The target was a general stress protein from Bacillales, with this sequence: MVQGVKETQLQEKIVKALSGNPVCSFATIEGNKPKVRYMALFNDNLTIYLATNKKTHKVEELQKNPHVHILTGFDGKPSSVILQVEGTAKISQNESLKEKLWQDDFKQYFEGKQDPNYVIIEVTPSQIEYMNGEGQPEVWQG

The starting binder was an antibody Fv, numbered here sequentially along each chain: VH: QVQLVQSGAEVKKPGASVKVSCKAFGYTFTERAIHWVRQAPGQGLEWVGWIRTSDGKTNYAQKFQGRVTMTRDTSISTAYMELSRLRSDDTAVYYCARPELFLGGFHIWGQGTMVTVSS VL: DIQMTQSPSSVSASVGDRVTIACRASESIGGKLNWYQQRPGKAPQLLIYAASNLASGVPSRFSGSGSGTDFTLTINSLQPEDFATYYCQQSYKLPYTFGGGTKLEIK

This is the structural model for those sequences.
Amino acid sequence: MVQGVKETQLQEKIVKALSGNPVCSFATIEGNKPKVRYMALFNDNLTIYLATNKKTHKVEELQKNPHVHILTGFDGKPSSVILQVEGTAKISQNESLKEKLWQDDFKQYFEGKQDPNYVIIEVTPSQIEYMNGEGQPEVWQG
Amino acid sequence: QVQLVQSGAEVKKPGASVKVSCKAFGYTFTERAIHWVRQAPGQGLEWVGWIRTSDGKTNYAQKFQGRVTMTRDTSISTAYMELSRLRSDDTAVYYCARPELFLGGFHIWGQGTMVTVSS
Amino acid sequence: DIQMTQSPSSVSASVGDRVTIACRASESIGGKLNWYQQRPGKAPQLLIYAASNLASGVPSRFSGSGSGTDFTLTINSLQPEDFATYYCQQSYKLPYTFGGGTKLEIK
């Protein structure tokens, strides 16, 4: 029985699904209430990155409560892959990461890649549920 | 309800200027850029430019550089597009549109303002 | 500027048909391709953003696919309310540019 092969196969499926879904629903906690918005999703393996403005409420609230949830995938088809990501977030101003994720159309929001208000939310998953509509969810644990 | 409401139709002579307004409702005006897109009768869509509503910075398509001026008044949540030295081929419906943050695409559109330029 | 080429320029189809509209960019735009529906006399409405994501309230019979330079909008099981003109648009590089449009006529 090769448990490590099964986990590697699940991780590969999750990475494929993340890479194929450039938009997500991102949930944060404001006080004791959930807040959700759509965000552009980028990944490096299982690490998830979301570009944002430092001055938004979501950034302020993440500094108080780092627990987050991400939903992505469903497109209305029976074979849709749905990911439910539970994790923690931190705010990064790493210049190399900001440059890697920069897109030209971000100029409508920021003066440039070095704008101090341009920040990256780095999400570290603790649990990922993978569903494709064909059985019980497969669960990856961090 | 998130909404963009534009000023009414305008008829202008060649050489004149027109200023179209776009009032925002239902969201914090300074958190999103306002883009302007036009459509000549029977034709496709053409991007004119954007204004970053937080600080008033603009970016115009080169075709309109020198003739278009975009401004905003944050106290009344209103964006403006002024087009000068009008010519007959500026006859079009002018739309304001708002993107969502980082998602791409124009998720909210104004109803459009017809500008007719005729002698 | 990035040129966006749509085909066909018009199509006639019956209710229930599957319709496919193509959009080609003159250089790679990654996945930064949006689709709009425009009914006569109305503002455009966003259908698809980032190549394949349905905008809020858009029926699941609409789908988008593609990356790089070649993109497709598909309408499965065409309905009478789908009579409209469809535009693709790249949001990769300024100035943003639109395809020439595809007029969909219901037989």

The site centered on target residues Gln103 to Glu111, a stretch containing a short helix with acidic, polar and aromatic side chains. Target Ala51 and Thr52 lay nearby, and a second patch ran from target Ser19 to Val23. Throughout, antibody residues are marked heavy or light, and all others belong to the target. Every structure and every effect on binding came from computation, not experiment.

The first variant combined heavy Ala33→Ser, heavy Trp50→Ser and light Asn53→Ile. The alanine had rested on target Gln108, the tryptophan on Lys107 and Gln108, and the asparagine on Val23. The set was predicted to be damaging. No reliable pose emerged, so we can only suspect that the serines gave up useful nonpolar packing. The start remained the working design.

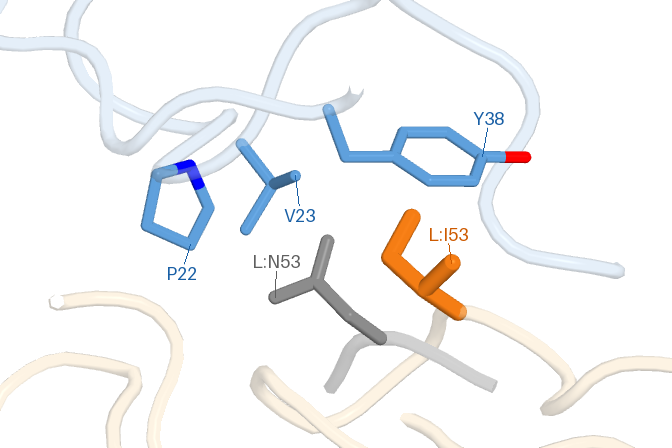
Light Asn53→Ile is shown near target Pro22, Val23 and Tyr38, with the old side chain gray, the new one orange and target residues blue. These views use one predicted model apiece and draw its polar contacts as dashes; some don't hold up in repeat predictions, and the text doesn't count them.

Next came heavy Trp50→Gln with heavy Phe102→Thr. The tryptophan had covered target Lys107 and Gln108, while the phenylalanine, in CDR-H3, had nestled among Ala51, Thr52, Phe106, Tyr109 and Phe110. This pair was also predicted to be damaging and was dropped. The complex could not be modelled with confidence, but a small polar threonine seemed a poor filling for such an aromatic pocket.

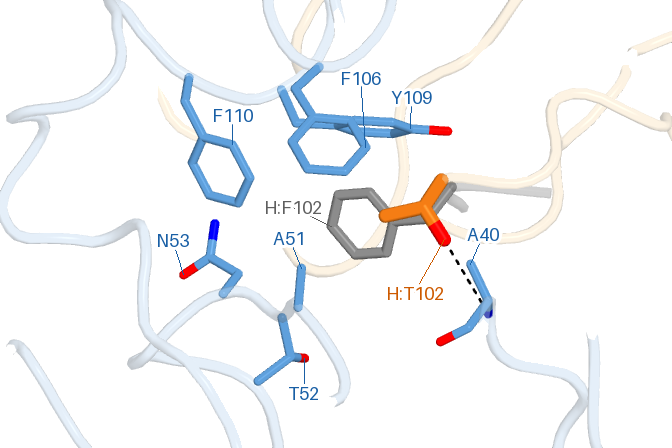
Heavy Phe102→Thr is shown among target Ala51, Thr52, Phe106, Tyr109 and Phe110.

Another variant paired heavy Trp50→Leu, again beside target Lys107 and Gln108, with light Gly31→Phe, at a CDR-L1 position that had made no lasting contact. It was predicted to be advantageous and became the working design. The leucine still touched Gln108, and the new ring lay against Gly20 and Pro22. Elsewhere, heavy Lys57 formed a salt bridge with target Glu111, and light Lys93 and light Leu94 reached target Asp104. Broader coverage of both patches probably helped, though neither mutation could be credited alone.

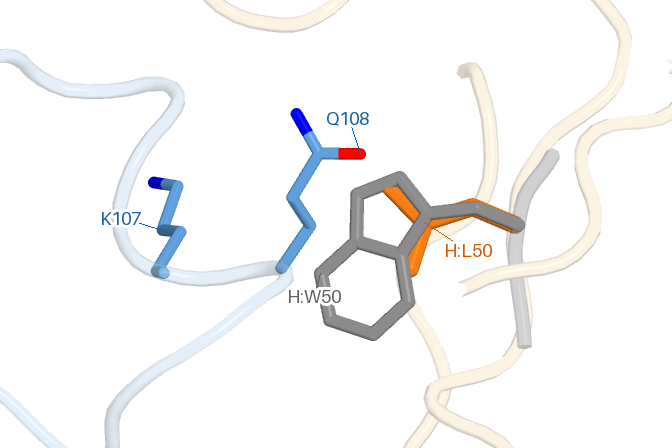
Heavy Trp50→Leu is shown beside target Lys107 and Gln108.

On that background came heavy Pro99→Val, heavy Leu103→His and light Tyr92→Asn. The proline had grazed target Gln108 and Tyr109, and the tyrosine Asp104 and Asp105, whereas the leucine had packed against Val23, Tyr38, Met39 and Ala40. The combination was predicted to be severely damaging. With no trustworthy pose, contacts could not explain why. Removing the proline may have loosened CDR-H3, or histidine may have been too polar for the leucine's surroundings.

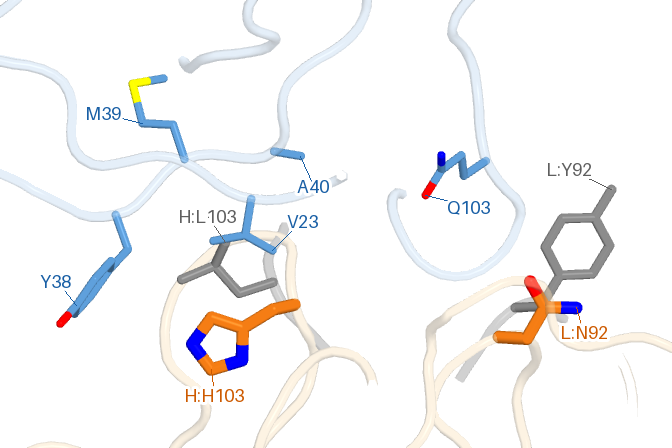
Heavy Leu103→His and light Tyr92→Asn are shown with target Val23, Tyr38, Met39, Ala40 and Gln103.

Heavy Leu101→Glu and light Phe31→Tyr then replaced a leucine lying on target Tyr109 and a ring lying on Gly20 and Pro22. Together they were predicted to be tolerated, with essentially no change, and the working design stayed as it was. The glutamate traded its packing for a salt bridge to target Lys58, and the tyrosine kept only Pro22. Gains and losses may simply have cancelled.

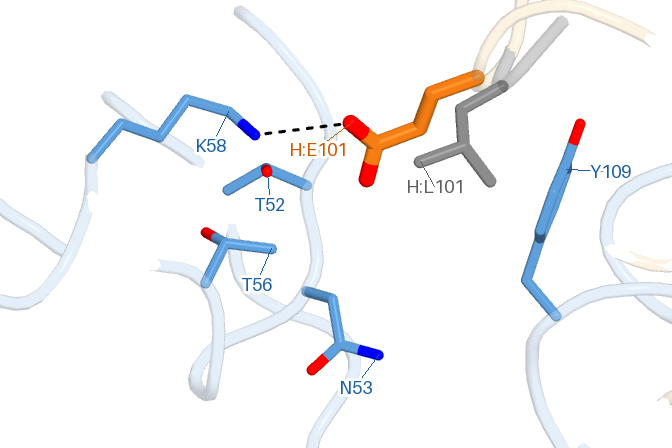
Heavy Leu101→Glu is shown near target Thr56, Lys58 and Tyr109.

The next variant carried light Ser52→Lys and light Leu94→Phe. The serine, in CDR-L2, had no consistent partner; the leucine, in CDR-L3, had touched target Lys107 and hydrogen-bonded through its own backbone to Asp104. Predicted to be advantageous, the pair entered the working design. The lysine hydrogen-bonded to target Asn21 and the backbone of Gly20, and light Ala50 settled against target Pro22. The phenylalanine kept the leucine's contacts and added packing on Asp105 and Gln108. Both larger side chains apparently reached surface that had gone unused.

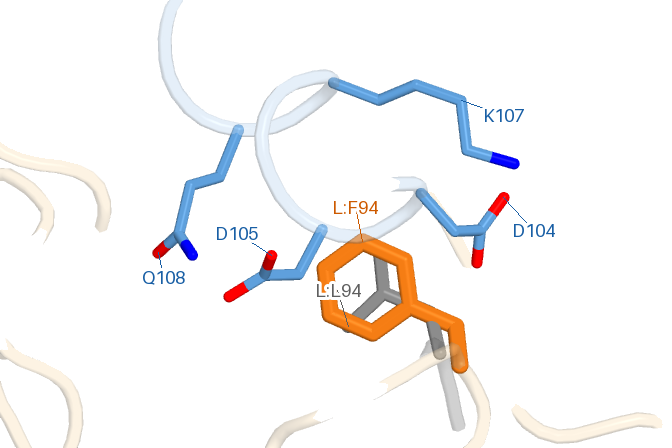
Light Leu94→Phe is shown with target Asp104, Asp105, Lys107 and Gln108.

Then came light Phe31→Tyr, light Lys32→Asn and light Tyr96→Arg. The phenylalanine had covered target Ser19, Gly20 and Pro22, while hydrogen bonds had linked the lysine to Gln103 and the tyrosine to Asp105 and Gln108. This trio was predicted to be advantageous, and all of it was carried forward. The new tyrosine hydrogen-bonded to the backbone of Ser19, the asparagine only brushed Gln103, and the arginine formed a salt bridge with Asp105. Light Tyr92 also gained a backbone-to-backbone hydrogen bond with that aspartate. Matching its negative charge was a plausible source of the benefit, though the arginine was never tested alone.

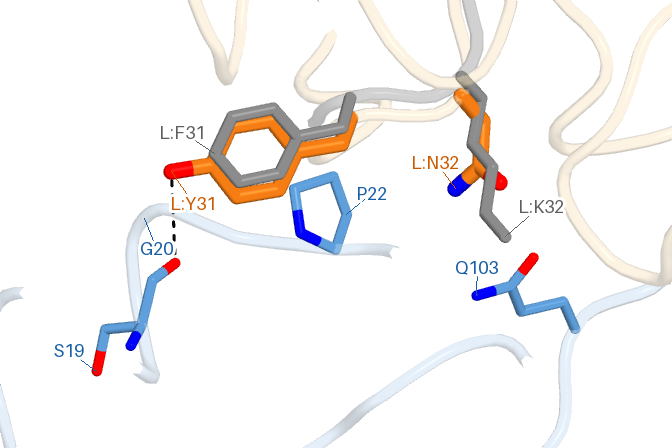
Light Phe31→Tyr and light Lys32→Asn are shown with target Ser19, Gly20, Pro22 and Gln103.

Within CDR-L3, light Ser91→Thr and light Arg96→Gln changed a serine that had skimmed target Gln103 and Asp105 and the arginine paired with Asp105. The result was predicted to be strongly damaging. Glutamine offered that aspartate only a neutral hydrogen bond, light Tyr92 shifted its backbone bond to target Asp104, and light Lys93 lost its packing there. This supported a role for the salt bridge, although the branched threonine might also have disturbed the loop.

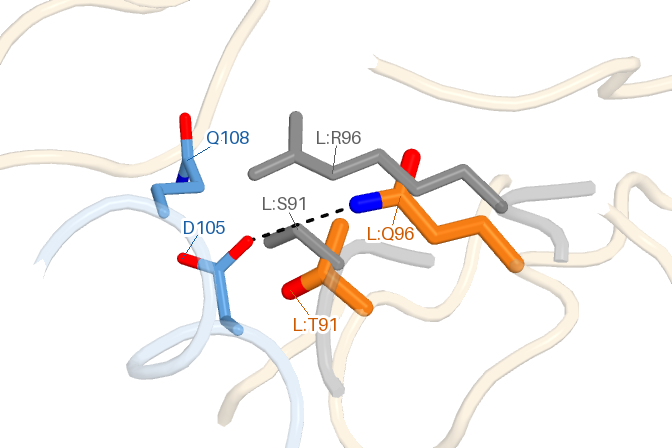
Light Arg96→Gln and light Ser91→Thr are shown near target Asp105 and Gln108.

Light Asn53→Ile was next combined with light Tyr92→Arg. The asparagine had touched target Val23, and the tyrosine had leaned on Gln103 while bonding backbone to backbone with Asp105. These mutations were predicted to be tolerated, making little difference, and were not kept. Both new residues reproduced the old contacts, perhaps because a backbone bond asks little of the side chain.

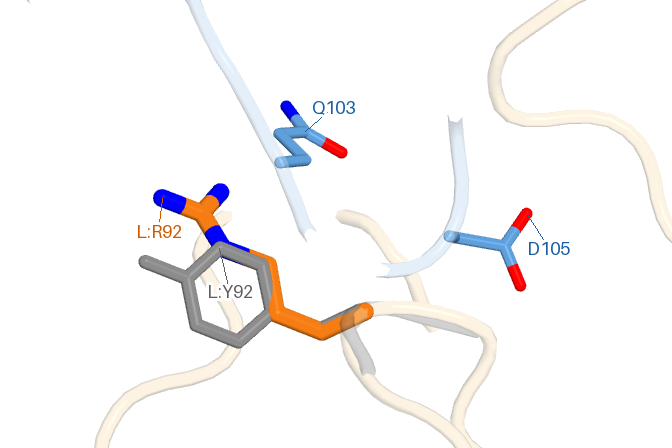
Light Tyr92→Arg is shown beside target Gln103 and Asp105.

Another variant joined heavy Leu101→Gly, heavy Phe102→Met and light Tyr31→Leu. The original leucine had only grazed target Tyr109, the phenylalanine had filled the aromatic pocket, and the tyrosine had engaged Ser19, Gly20 and Pro22. The predicted effect was damaging. Glycine made a backbone hydrogen bond to Tyr109, but methionine lost Thr52 and the new leucine retained only Pro22. Flexible aliphatic chains probably fitted these surfaces less well than rings.

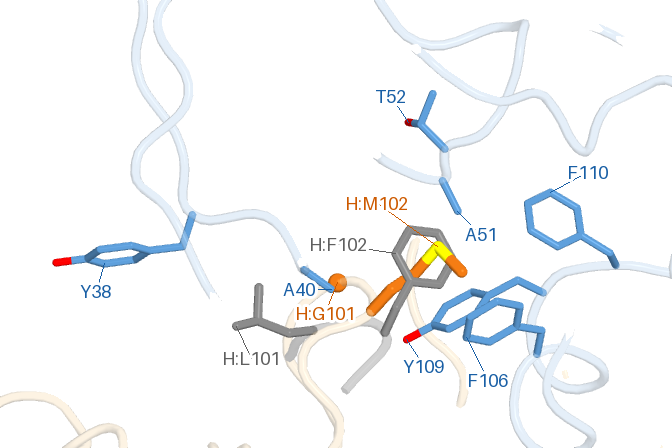
Heavy Phe102→Met and heavy Leu101→Gly are shown among target Ala51, Thr52, Phe106, Tyr109 and Phe110.

With heavy Asp55→Ser and light Lys93→Ser, the residues replaced were an aspartate close to the like-charged target Glu111 and a lysine resting on Asp104. The pair was predicted to be damaging. The like-charge contact disappeared and light Ser93 still touched target Asp104, but heavy Arg52 exchanged its hydrogen bonds to the target backbone at Lys107 and Phe110 for bonding at Tyr109. Perhaps the aspartate had positioned that arginine, or the lysine's charge had suited the acidic helix.

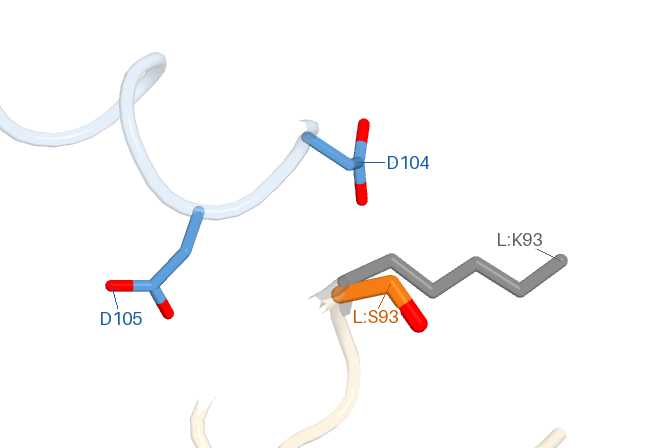
Light Lys93→Ser is shown near target Asp104 and Asp105.

Heavy Leu103→Ile and light Tyr31→Leu followed, replacing a leucine on target Ala40 and the tyrosine on Ser19, Gly20 and Pro22. This variant was predicted to be severely damaging. The isoleucine touched Val23 instead of Ala40, and the new leucine kept the tyrosine's packing without its hydrogen bond. That missing bond, or isoleucine's branching near the backbone, could have contributed, but such modest contact changes did not fully explain the size of the loss.

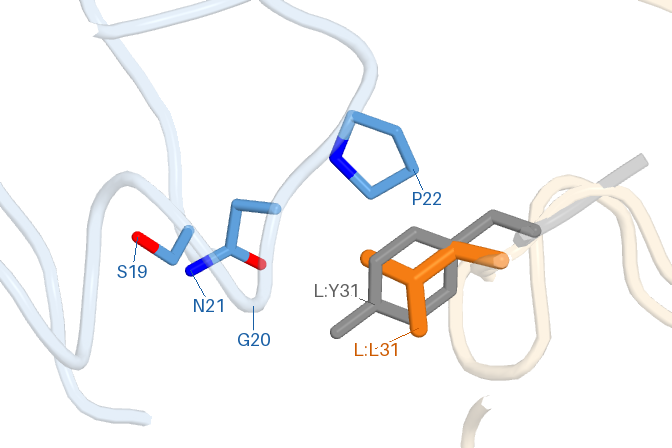
Light Tyr31→Leu is shown with target Ser19, Gly20, Asn21 and Pro22.

Tyrosines were introduced by heavy Lys57→Tyr, heavy Phe102→Tyr and light Phe94→Tyr. The lysine had paired with target Glu111, the heavy-chain ring had occupied the pocket, and the light-chain ring had covered Asp104, Asp105 and Lys107. Their joint effect was predicted to be strongly damaging. Heavy Tyr57 touched target Lys107 but lost the salt bridge to Glu111, as did heavy Arg52. The other new tyrosines hydrogen-bonded to the target backbone, yet heavy Tyr102 no longer packed on target Ala51 or Phe106. Added hydrogen bonds apparently could not repay lost charge pairing and hydrophobic fit.

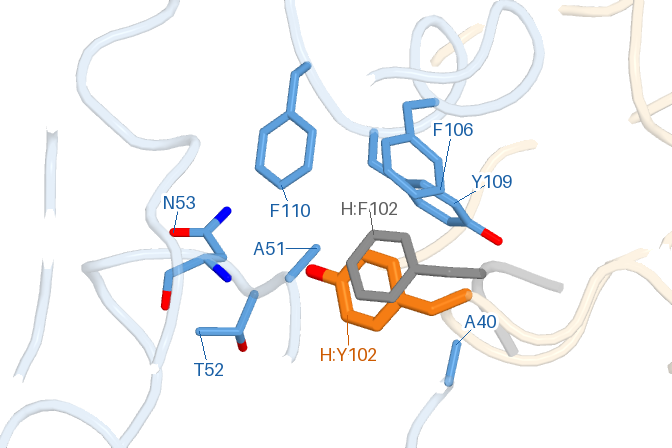
Heavy Phe102→Tyr is shown among target Ala51, Thr52, Asn53, Phe106, Tyr109 and Phe110.

Light Lys52→Ser, light Tyr92→Arg and light Arg96→Tyr were also tried together. The lysine had engaged target Gly20 and Pro22, the tyrosine Gln103 and Asp105, and the arginine Asp105. The set was predicted to be damaging. The serine lost touch with the target, and light Tyr96 replaced the salt bridge with packing and a hydrogen bond to target Gln108. Since light Arg92 preserved its position's contacts and had appeared in a tolerated variant, the two reversions were the likelier causes.

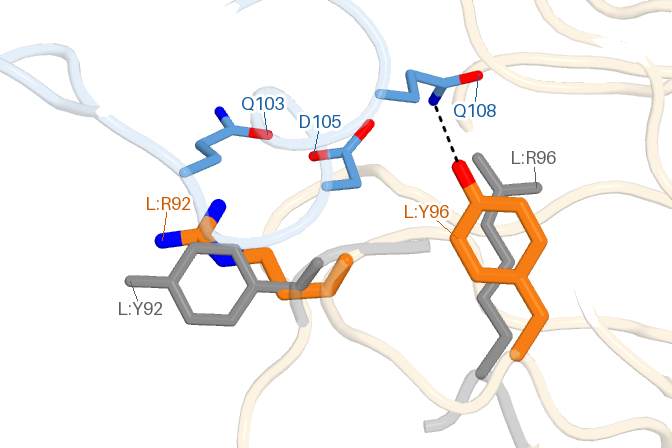
Light Tyr92→Arg and light Arg96→Tyr are shown with target Gln103, Asp105 and Gln108.

The best design overall therefore carried heavy Trp50→Leu and, on the light chain, Gly31→Tyr, Lys32→Asn, Ser52→Lys, Leu94→Phe and Tyr96→Arg. It was predicted to bind far better than the start, with a confidently modelled interface.

Its sequence was: VH: QVQLVQSGAEVKKPGASVKVSCKAFGYTFTERAIHWVRQAPGQGLEWVGLIRTSDGKTNYAQKFQGRVTMTRDTSISTAYMELSRLRSDDTAVYYCARPELFLGGFHIWGQGTMVTVSS VL: DIQMTQSPSSVSASVGDRVTIACRASESIGYNLNWYQQRPGKAPQLLIYAAKNLASGVPSRFSGSGSGTDFTLTINSLQPEDFATYYCQQSYKFPRTFGGGTKLEIK

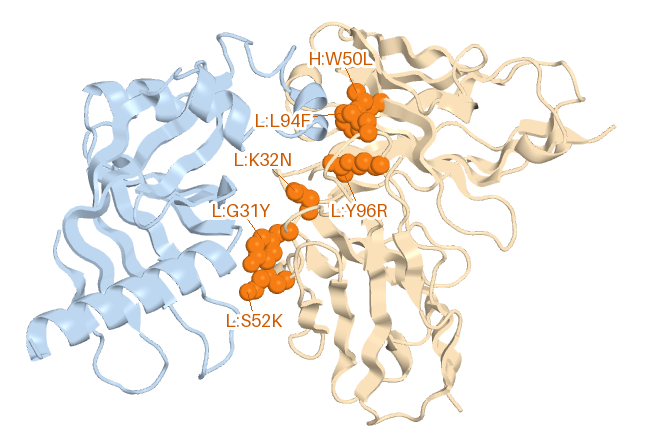
The whole final complex is shown with the target pale blue, the binder pale orange and side chains that differ from the start as orange spheres.

So what did this target want from a binder? Mutations always came in groups, so each preference remained an inference. The predictions favored phenylalanine at heavy 102 in the aromatic pocket, and leucine at heavy 103 against target Ala40. They favored positive charges facing the acids: light Arg96 at target Asp105, and heavy Arg52 and heavy Lys57 at target Glu111. They also favored light Phe94 along the helix, with an aromatic ring at light 31 and lysine at light 52 over target Gly20 and Pro22. Light 53, light 92 and heavy 101 allowed some variation. The changes to avoid were those seen in the disfavored variants: removing those positive charges, making the pocket's ring smaller or more polar, replacing heavy Leu103, trading light Tyr31 for leucine, or putting a polar residue at heavy 50.